Designing a minibinder against an Acinetobacter MarR family regulator

The target was a MarR family transcriptional regulator from Acinetobacter: MQKINIDRHATAQINMLANKLMLKSSTAYTQKFGIGMTEWRIISVLSSASDCSVQKISDILGLDKAAVSRTVKKLEEKKYIEVNGHSEDKRTYVINLTSTGQELYDVASDFALEREKQLLEELEESEKDQLFNLLKKLRNKVDQM

The starting design was a 67-residue minibinder: NAAERGRAFLELWLAIYRRRRRVEAGERLTREDVRELLDFFERVKRDYADDEEAAEFERAIRELFAQ

Structure prediction before any mutation:
Amino acid sequence: MQKINIDRHATAQINMLANKLMLKSSTAYTQKFGIGMTEWRIISVLSSASDCSVQKISDILGLDKAAVSRTVKKLEEKKYIEVNGHSEDKRTYVINLTSTGQELYDVASDFALEREKQLLEELEESEKDQLFNLLKKLRNKVDQM
Amino acid sequence: NAAERGRAFLELWLAIYRRRRRVEAGERLTREDVRELLDFFERVKRDYADDEEAAEFERAIRELFAQ
Repeated sequence: MQKINIDRHATAQINMLANKLMLKSSTAYTQKFGIGMTEWRIISVLSSASDCSVQKISDILGLDKAAVSRTVKKLEEKKYIEVNGHSEDKRTYVINLTSTGQELYDVASDFALEREKQLLEELEESEKDQLFNLLKKLRNKVDQM
Repeated sequence: NAAERGRAFLELWLAIYRRRRRVEAGERLTREDVRELLDFFERVKRDYADDEEAAEFERAIRELFAQ
């Protein structure tokens, strides 16, 4: 019986990297902007999509609806988003960035890009190209599974 | 706390960002703009920022004023 070698197990390595990035990013966004990583991810979705529901945000991010709903309430309290009921279907809520929420996105996206630069700074350009190509291949493979 | 500090930093970045947008649109900063930014920076520096964080804000503000 053969044990999994964690150092050579792609699934394990990807998950550990993602968890470490999430933890470090959540700390960084809290310290820099007073928002958590889930708040940032929702703001980012709203910057590129209009008239989103909690369900749509949950689908895009792969996050549980209850977690999205709680975070939307926090963002609304901070006035970075607004939530409006559909006039003909009170069970449907539409979520949009406020102008301040858009400005937060613009300011924080500069920080996000700098963190990306720092993450990749030890890689050669060819290694960066291969990284993105390999990640794309793996995402496509996961979609077929 | 860290969230309170982070929100103060965000508000200062937003104050800088909004004024930068106005300058890029062709406006000049008023004396009030300058005073307000410097007063806000000094409060954030005194209450929350370490030396490196304060230097980052200072560079951004000086770059804005040099335009």

All structures and binding changes here came from a computer model's assessment of predicted interfaces, and none was measured.

1. R18L was predicted to weaken binding greatly. In the starting design, R18 on binder helix 1 lay against target E103 and formed a salt bridge with it. Leucine offers a nonpolar surface but cannot pair with a carboxylate, and the variant could no longer be placed reliably on the target. The charge pair was probably an important anchor. The starting design remained the parent sequence.

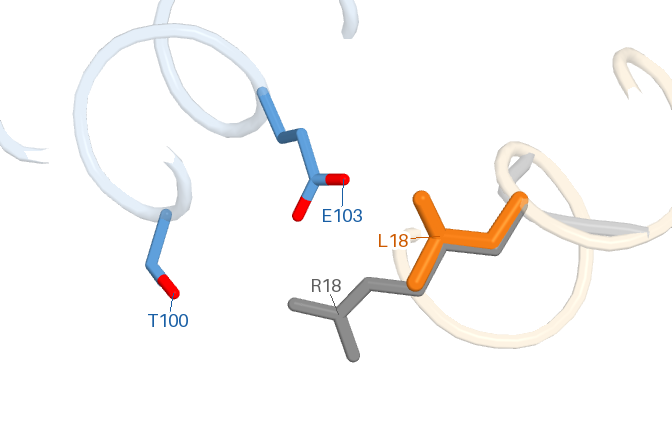
R18L near target T100 and E103, with the variant laid onto the earlier design's pose, the old side chain in gray, the new one in orange and target residues in blue. In every panel, a dashed line is a polar contact in that particular model; the description keeps to bonds found in a majority of the models.

2. F9Y/L10N ranked far worse and was dropped. On helix 1, binder F9 had rested against target K32, while L10 had nestled among target F33, Y80 and L104. With both edits, the model found no dependable binding arrangement. Putting a polar amide into that hydrophobic patch was a plausible cause, although the variant could not separate this from the new hydroxyl at position 9.

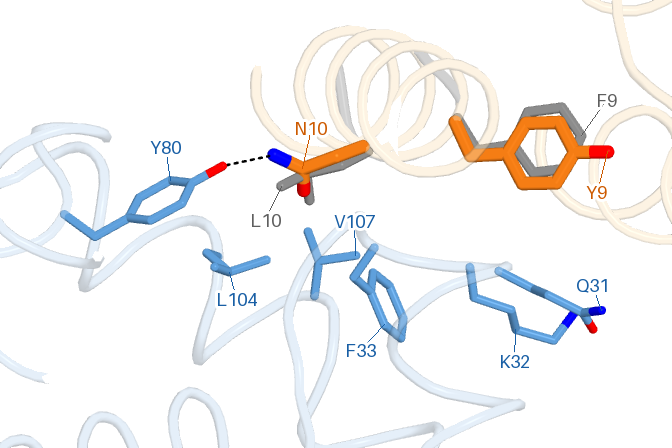
F9Y/L10N with target Q31, K32, F33, Y80, L104 and V107.

3. F9H left predicted binding about the same, so the parent sequence kept F9. Where phenylalanine had leaned on target K32, the smaller, more polar histidine only grazed target Q31 and K32. Giving up that packing at no clear cost suggested that the phenyl ring had been contributing little overall.

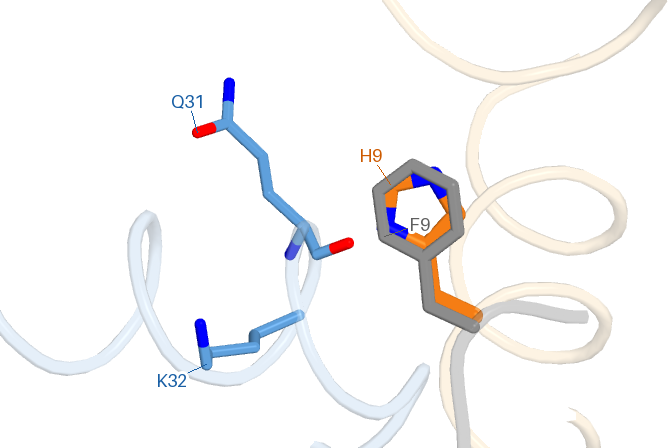
F9H beside target Q31 and K32.

4. G6E made the modelled interface deteriorate sharply and was discarded. Binder G6, on helix 1, had made light contact with the target stretch from T30 to G34, where a helix gives way to a loop. The glutamate variant had no trustworthy placement. Because glycine lacks a side chain, it can let two backbones approach closely, and there was probably no room here for a long, charged group.

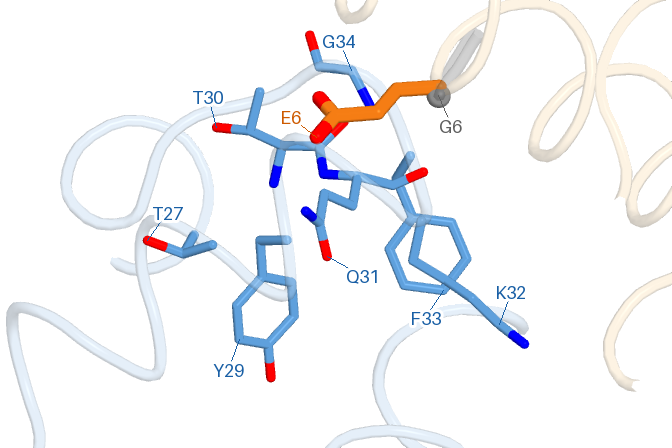
G6E laid onto the earlier design's pose, with target T27, Y29, T30, Q31, K32, F33 and G34.

5. With Y17A, predicted binding was much weaker. Binder Y17, on helix 1, had spread its ring across target E103, D106 and V107 and made a hydrogen bond to D106. Alanine can supply neither that broad surface nor the polar group, and the binder's position on the target became uncertain. Either loss, or both, could have mattered. Y17 was retained.

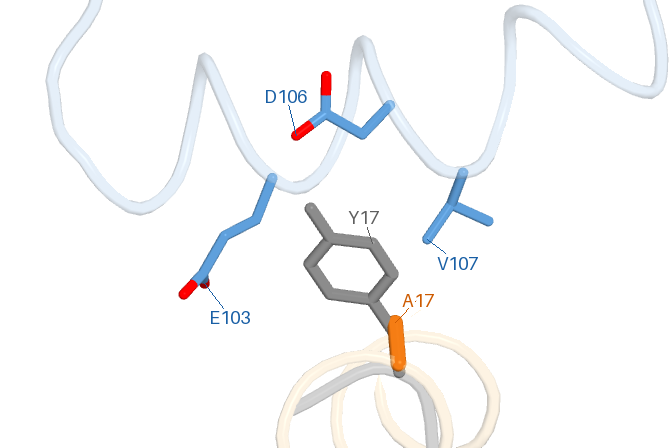
Y17A with target E103, D106 and V107.

6. R5Y ranked worse and was not carried forward. Binder R5, early in helix 1, had only brushed target Q31, and the tyrosine made no consistent contact with the target. A flexible, positively charged side chain may have suited this polar edge better than a rigid ring, although so faint a contact explained little of the result.

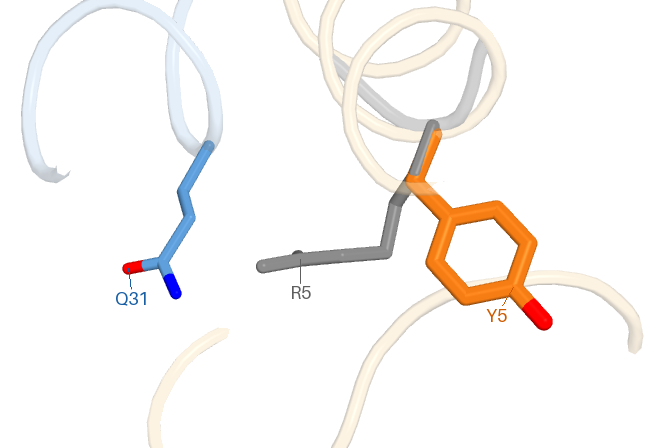
R5Y near target Q31.

7. A3S made no appreciable difference to predicted binding and was not adopted. Near the start of binder helix 1, serine skimmed target T30 and G34 just as alanine had, and its hydroxyl found no new partner. Elsewhere, binder R7 no longer sat close to the similarly charged target K78, but removing that potential repulsion brought no evident benefit.

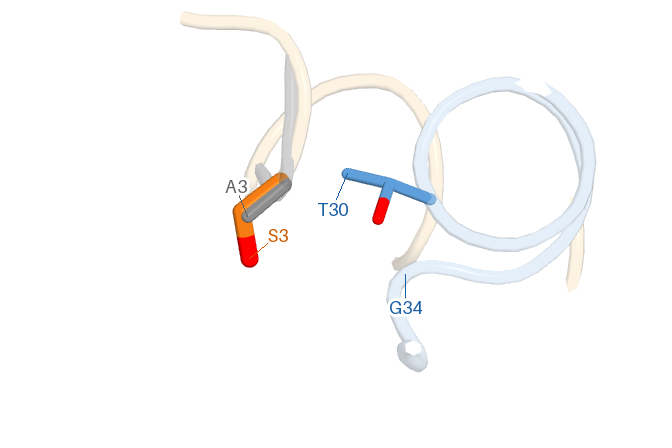
A3S beside target T30 and G34.

8. R7E/V23A ranked about level with the parent sequence, which stayed unchanged. Both edits were on helix 1. Binder R7 had placed a positive charge near target K78, and reversing it might have been expected to create a salt bridge, but E7 made only glancing contact with target F33 and G34. Position 23 had no lasting contact as valine or alanine. Unless the edits offset each other, the like charges had cost little.

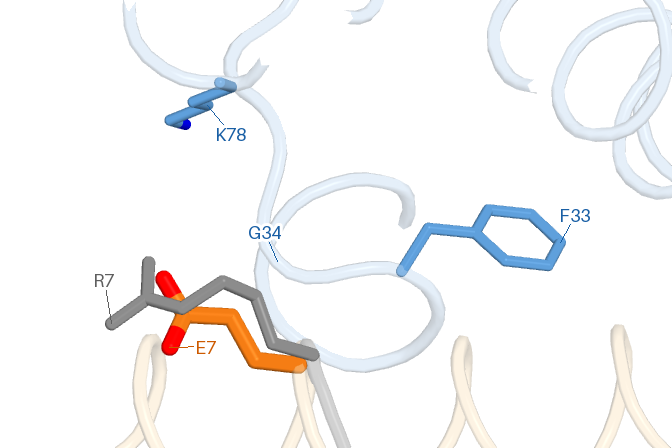
R7E with target F33, G34 and K78.

9. L14R was predicted to weaken binding severely and was rejected. Binder L14, on helix 1, had lain against target E103. Although arginine could in principle pair with that glutamate, the variant gave no reliable complex. Leucine was probably covering the nonpolar stem of target E103 in a space poorly suited to a longer, charged side chain. A nearby acid was not enough to make a basic residue welcome.

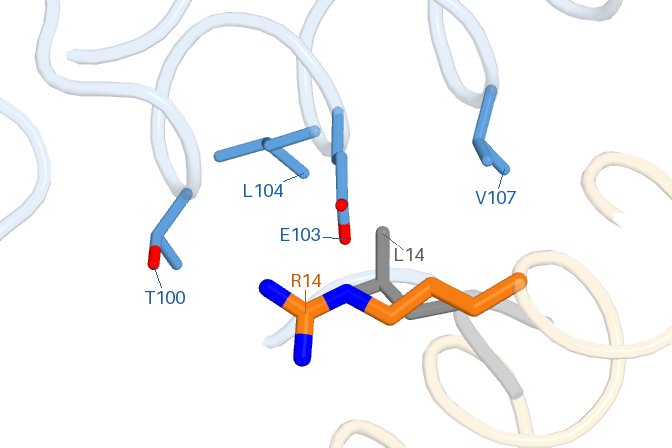
L14R with target T100, E103, L104 and V107.

10. A3E was predicted to strengthen binding, and the variant became the parent sequence. Alanine had made only faint contact with target T30 and G34, whereas glutamate settled against G34 and formed a salt bridge with target K78. Since serine at the same position had made no difference, the gain probably came from having both the reach and the negative charge to engage that lysine.

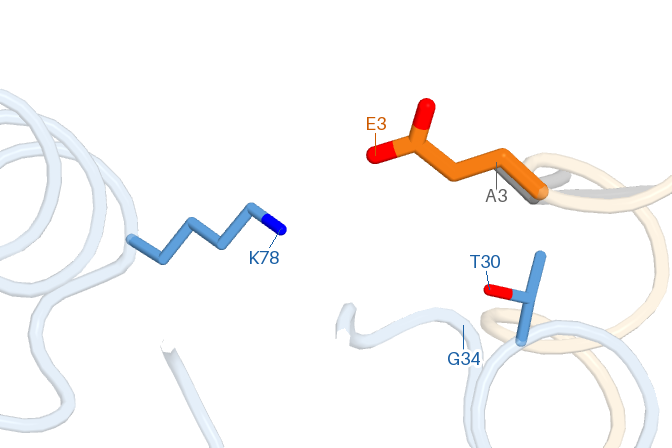
A3E with target T30, G34 and K78.

11. With F40H/E53D, the modelled interface improved, and both edits joined the parent sequence. Binder position 40, on helix 2, made no sustained target contact before or after. On helix 3, E53 had also lacked one, but the shorter D53 formed a salt bridge with target K32. Binder R5 also gained a hydrogen bond to the backbone of target Q31. These polar contacts offered a reasonable explanation, though neither edit was tested alone and an indirect effect of H40 remained possible.

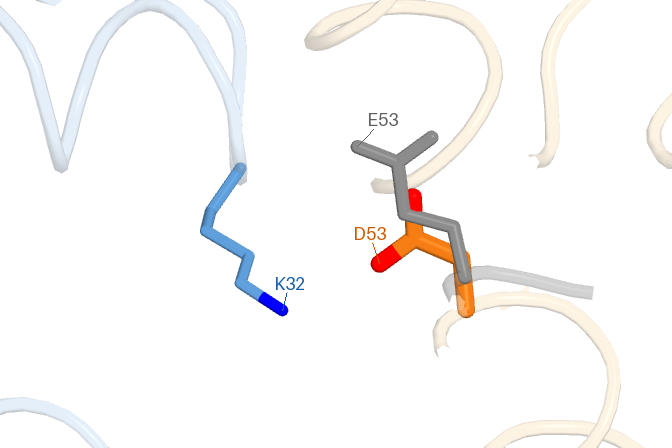
E53D near target K32.

12. L10F ranked far worse, so leucine stayed. In the parent sequence, binder L10 fitted against target F33 and L104. Phenylalanine kept those partners and also reached target Y80 and V107, so the contacts alone did not explain the drop. The larger, stiffer ring may have crowded the patch or shifted the helix, since touching more residues does not guarantee a better fit.

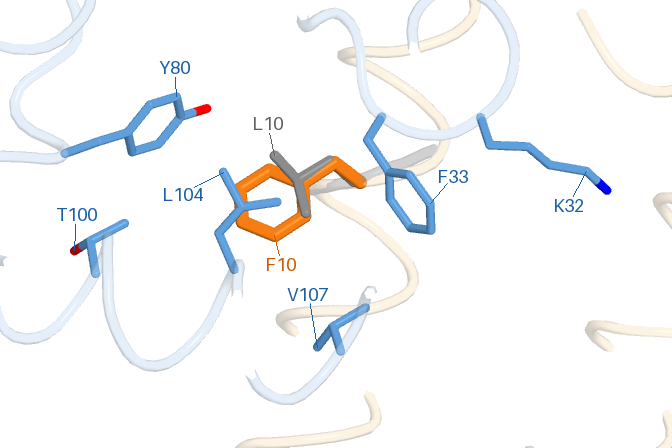
L10F with target K32, F33, Y80, T100, L104 and V107.

13. F9L gave stronger predicted binding and was carried forward. Binder L9 lay against target K32, as phenylalanine had, so no new partner accounted for the gain. Lysine has a long hydrocarbon stem beneath its charged tip, and a branched aliphatic side chain may have matched that stem better than a flat ring while binder D53 engaged the charge.

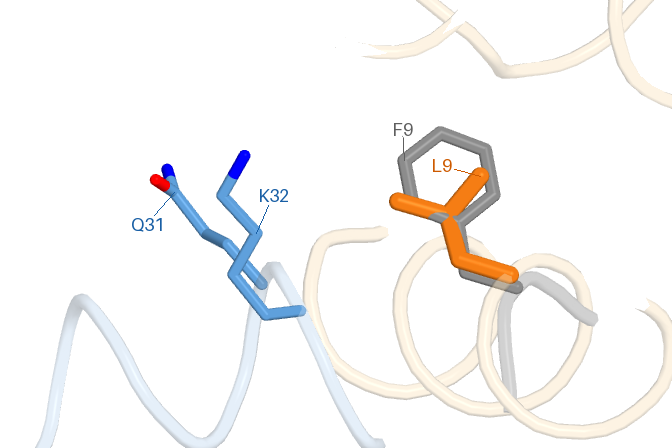
F9L beside target Q31 and K32.

14. W13I caused the modelled interface to deteriorate and was set aside. Binder W13, midway along helix 1, had rested on target V107. Isoleucine contacted target K32, F33 and V107, and binder L14 also reached V107, but the salt bridge between binder D53 and target K32 disappeared. The added contacts apparently did not make up for losing that bridge, the broad indole surface, or both.

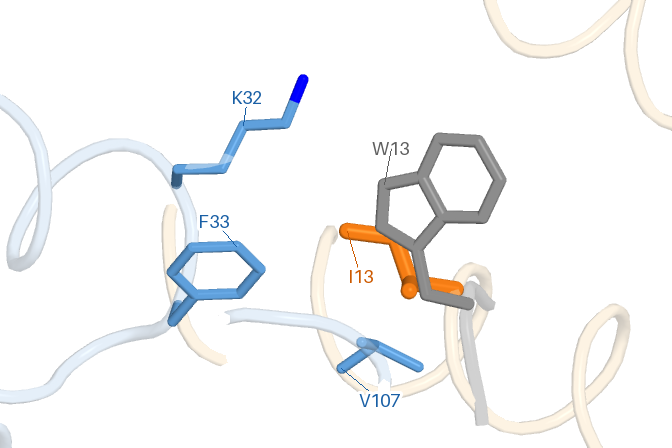
W13I with target K32, F33 and V107.

15. After L9Y, predicted binding was weaker, and the parent sequence kept L9. Tyrosine still leaned on target K32, but binder R5 lost its hydrogen bond to the backbone of target Q31. The bulkier ring may have disturbed the local fit. Together with the gain from F9L, this suggested that leucine suited the site better than a large aromatic residue.

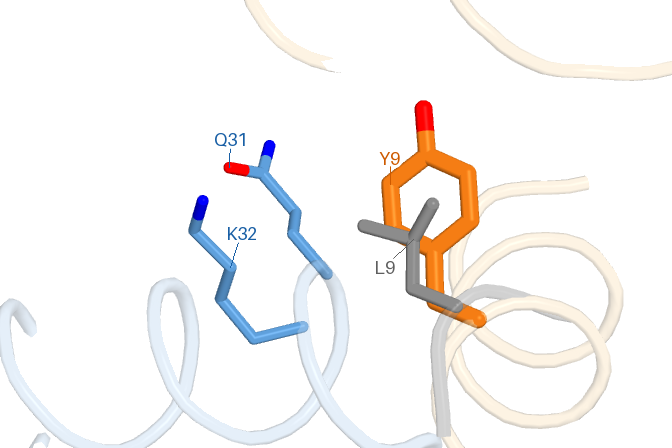
L9Y beside target Q31 and K32.

16. R5K left the ranking essentially unchanged, and R5 was kept. Lysine gave up arginine's hydrogen bond to the backbone of target Q31 and only brushed that residue. The bond therefore seemed dispensable, which also made it a doubtful explanation for the L9Y result. With lysine tolerated and tyrosine disfavored, position 5 appeared to prefer a flexible, basic side chain.

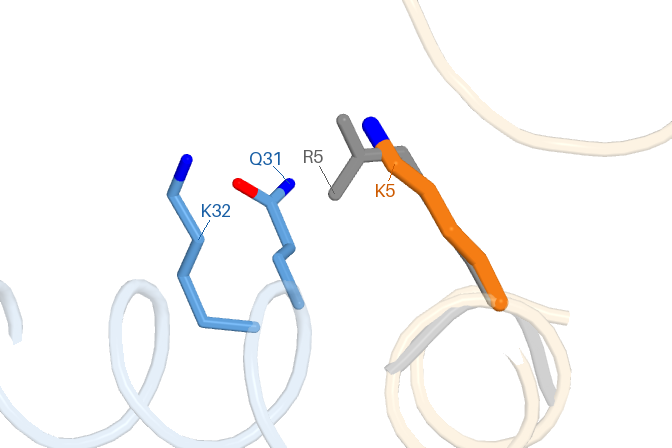
R5K near target Q31 and K32.

17. G6A was predicted to weaken binding drastically and was dropped. Glycine had sat lightly against target T30 through G34, and adding just a methyl group left the model unable to settle on a bound arrangement. Since small, neutral alanine fared poorly, as glutamate had, lack of space was a likelier explanation than charge. Alanine generally favors helices more than glycine does, but any such benefit was apparently outweighed here.

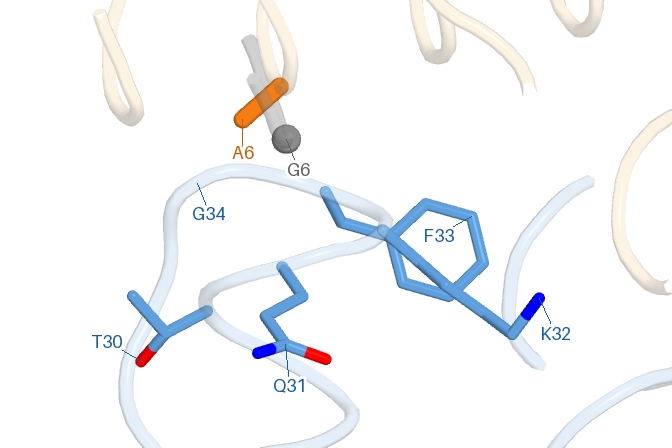
G6A with target T30, Q31, K32, F33 and G34.

18. R7H/L14A ranked far below the parent sequence and was discarded. Binder H7 grazed target F33 and G34, as R7 had, along with Y80. A14 lost leucine's packing against target E103, leaving faint contact with E103 and V107. Binder L10 gained contact with target V107, while binder Y17 exchanged its E103 packing and D106 hydrogen bond for packing and a hydrogen bond with target D110. Removing leucine's bulk may have let the helix shift, but a contribution from R7H could not be excluded.

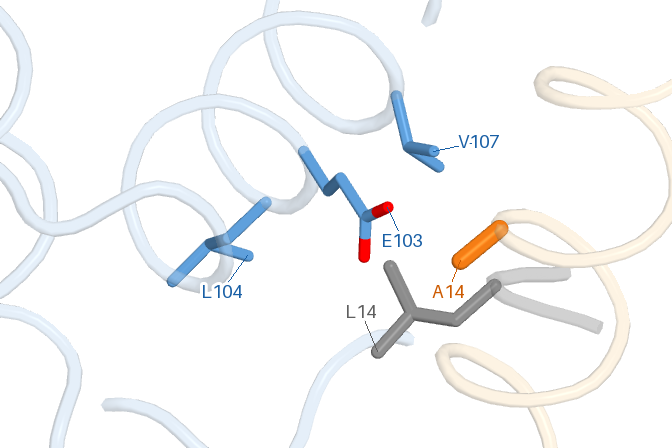
L14A with target E103, L104 and V107.

19. E3P led to weaker predicted binding, so E3 stayed. Proline rested against target T30 but gave up both the contact with target G34 and the salt bridge to target K78. That was consistent with the charge pair having driven the earlier gain at this position, although proline's restricted backbone could also have altered the start of the helix.

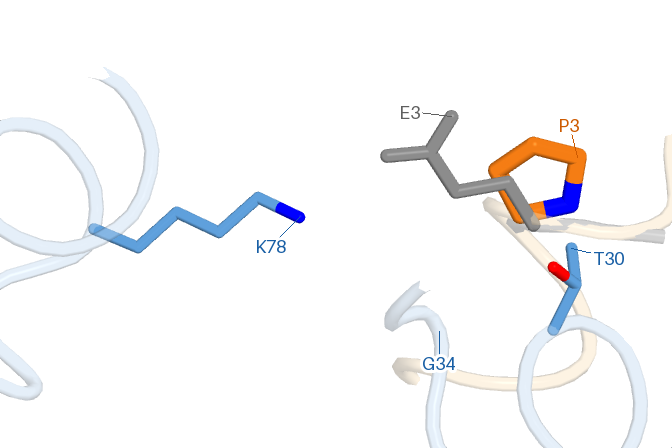
E3P with target T30, G34 and K78.

The best design was variant 13, which carried A3E/F9L/F40H/E53D, ranked far better than the starting design and had a confidently predicted interface: NAEERGRALLELWLAIYRRRRRVEAGERLTREDVRELLDHFERVKRDYADDEDAAEFERAIRELFAQ

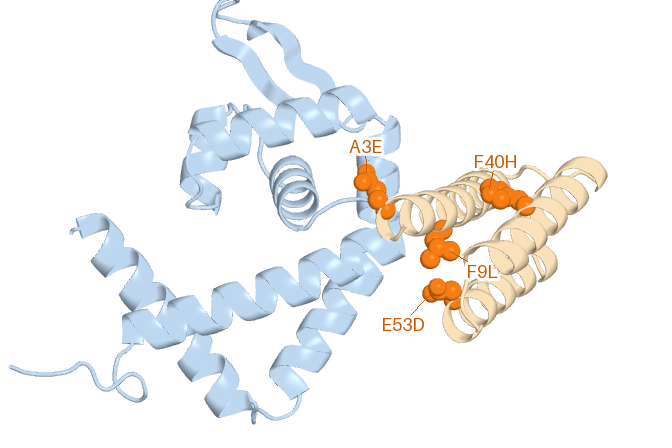
The whole final complex, with the target in pale blue, the binder in pale orange and the side chains that differ from the start as orange spheres.

Against this target, the predictions favored a binder whose helix 1 presented a closely fitted, largely hydrophobic face with charge pairs at either end. At the center, they favored leucine at binder position 10 against target F33 and L104, tryptophan at 13 against target V107, and leucine at 14 against target E103. Farther along, they favored tyrosine at 17, covering target E103, D106 and V107 and hydrogen bonding to D106, and arginine at 18, pairing with E103.

Near the other end of the helix, the predictions favored glycine at binder position 6, an acidic side chain at 3 long enough to reach target K78, and arginine or lysine at 5. Target K32 was best served by leucine at binder position 9 together with a salt bridge from D53 on helix 3, although that aspartate was introduced only alongside H40.

The edits that the predictions disfavored most were adding a side chain at binder position 6, enlarging L10 to phenylalanine, putting arginine at 14, and removing the ring at 17 or the charge at 18. A polar residue at 10 and a small one at 14 also looked risky, though each was seen only in a paired edit. Proline at 3, tyrosine at 5 or 9, and isoleucine at 13 carried smaller but clear predicted penalties.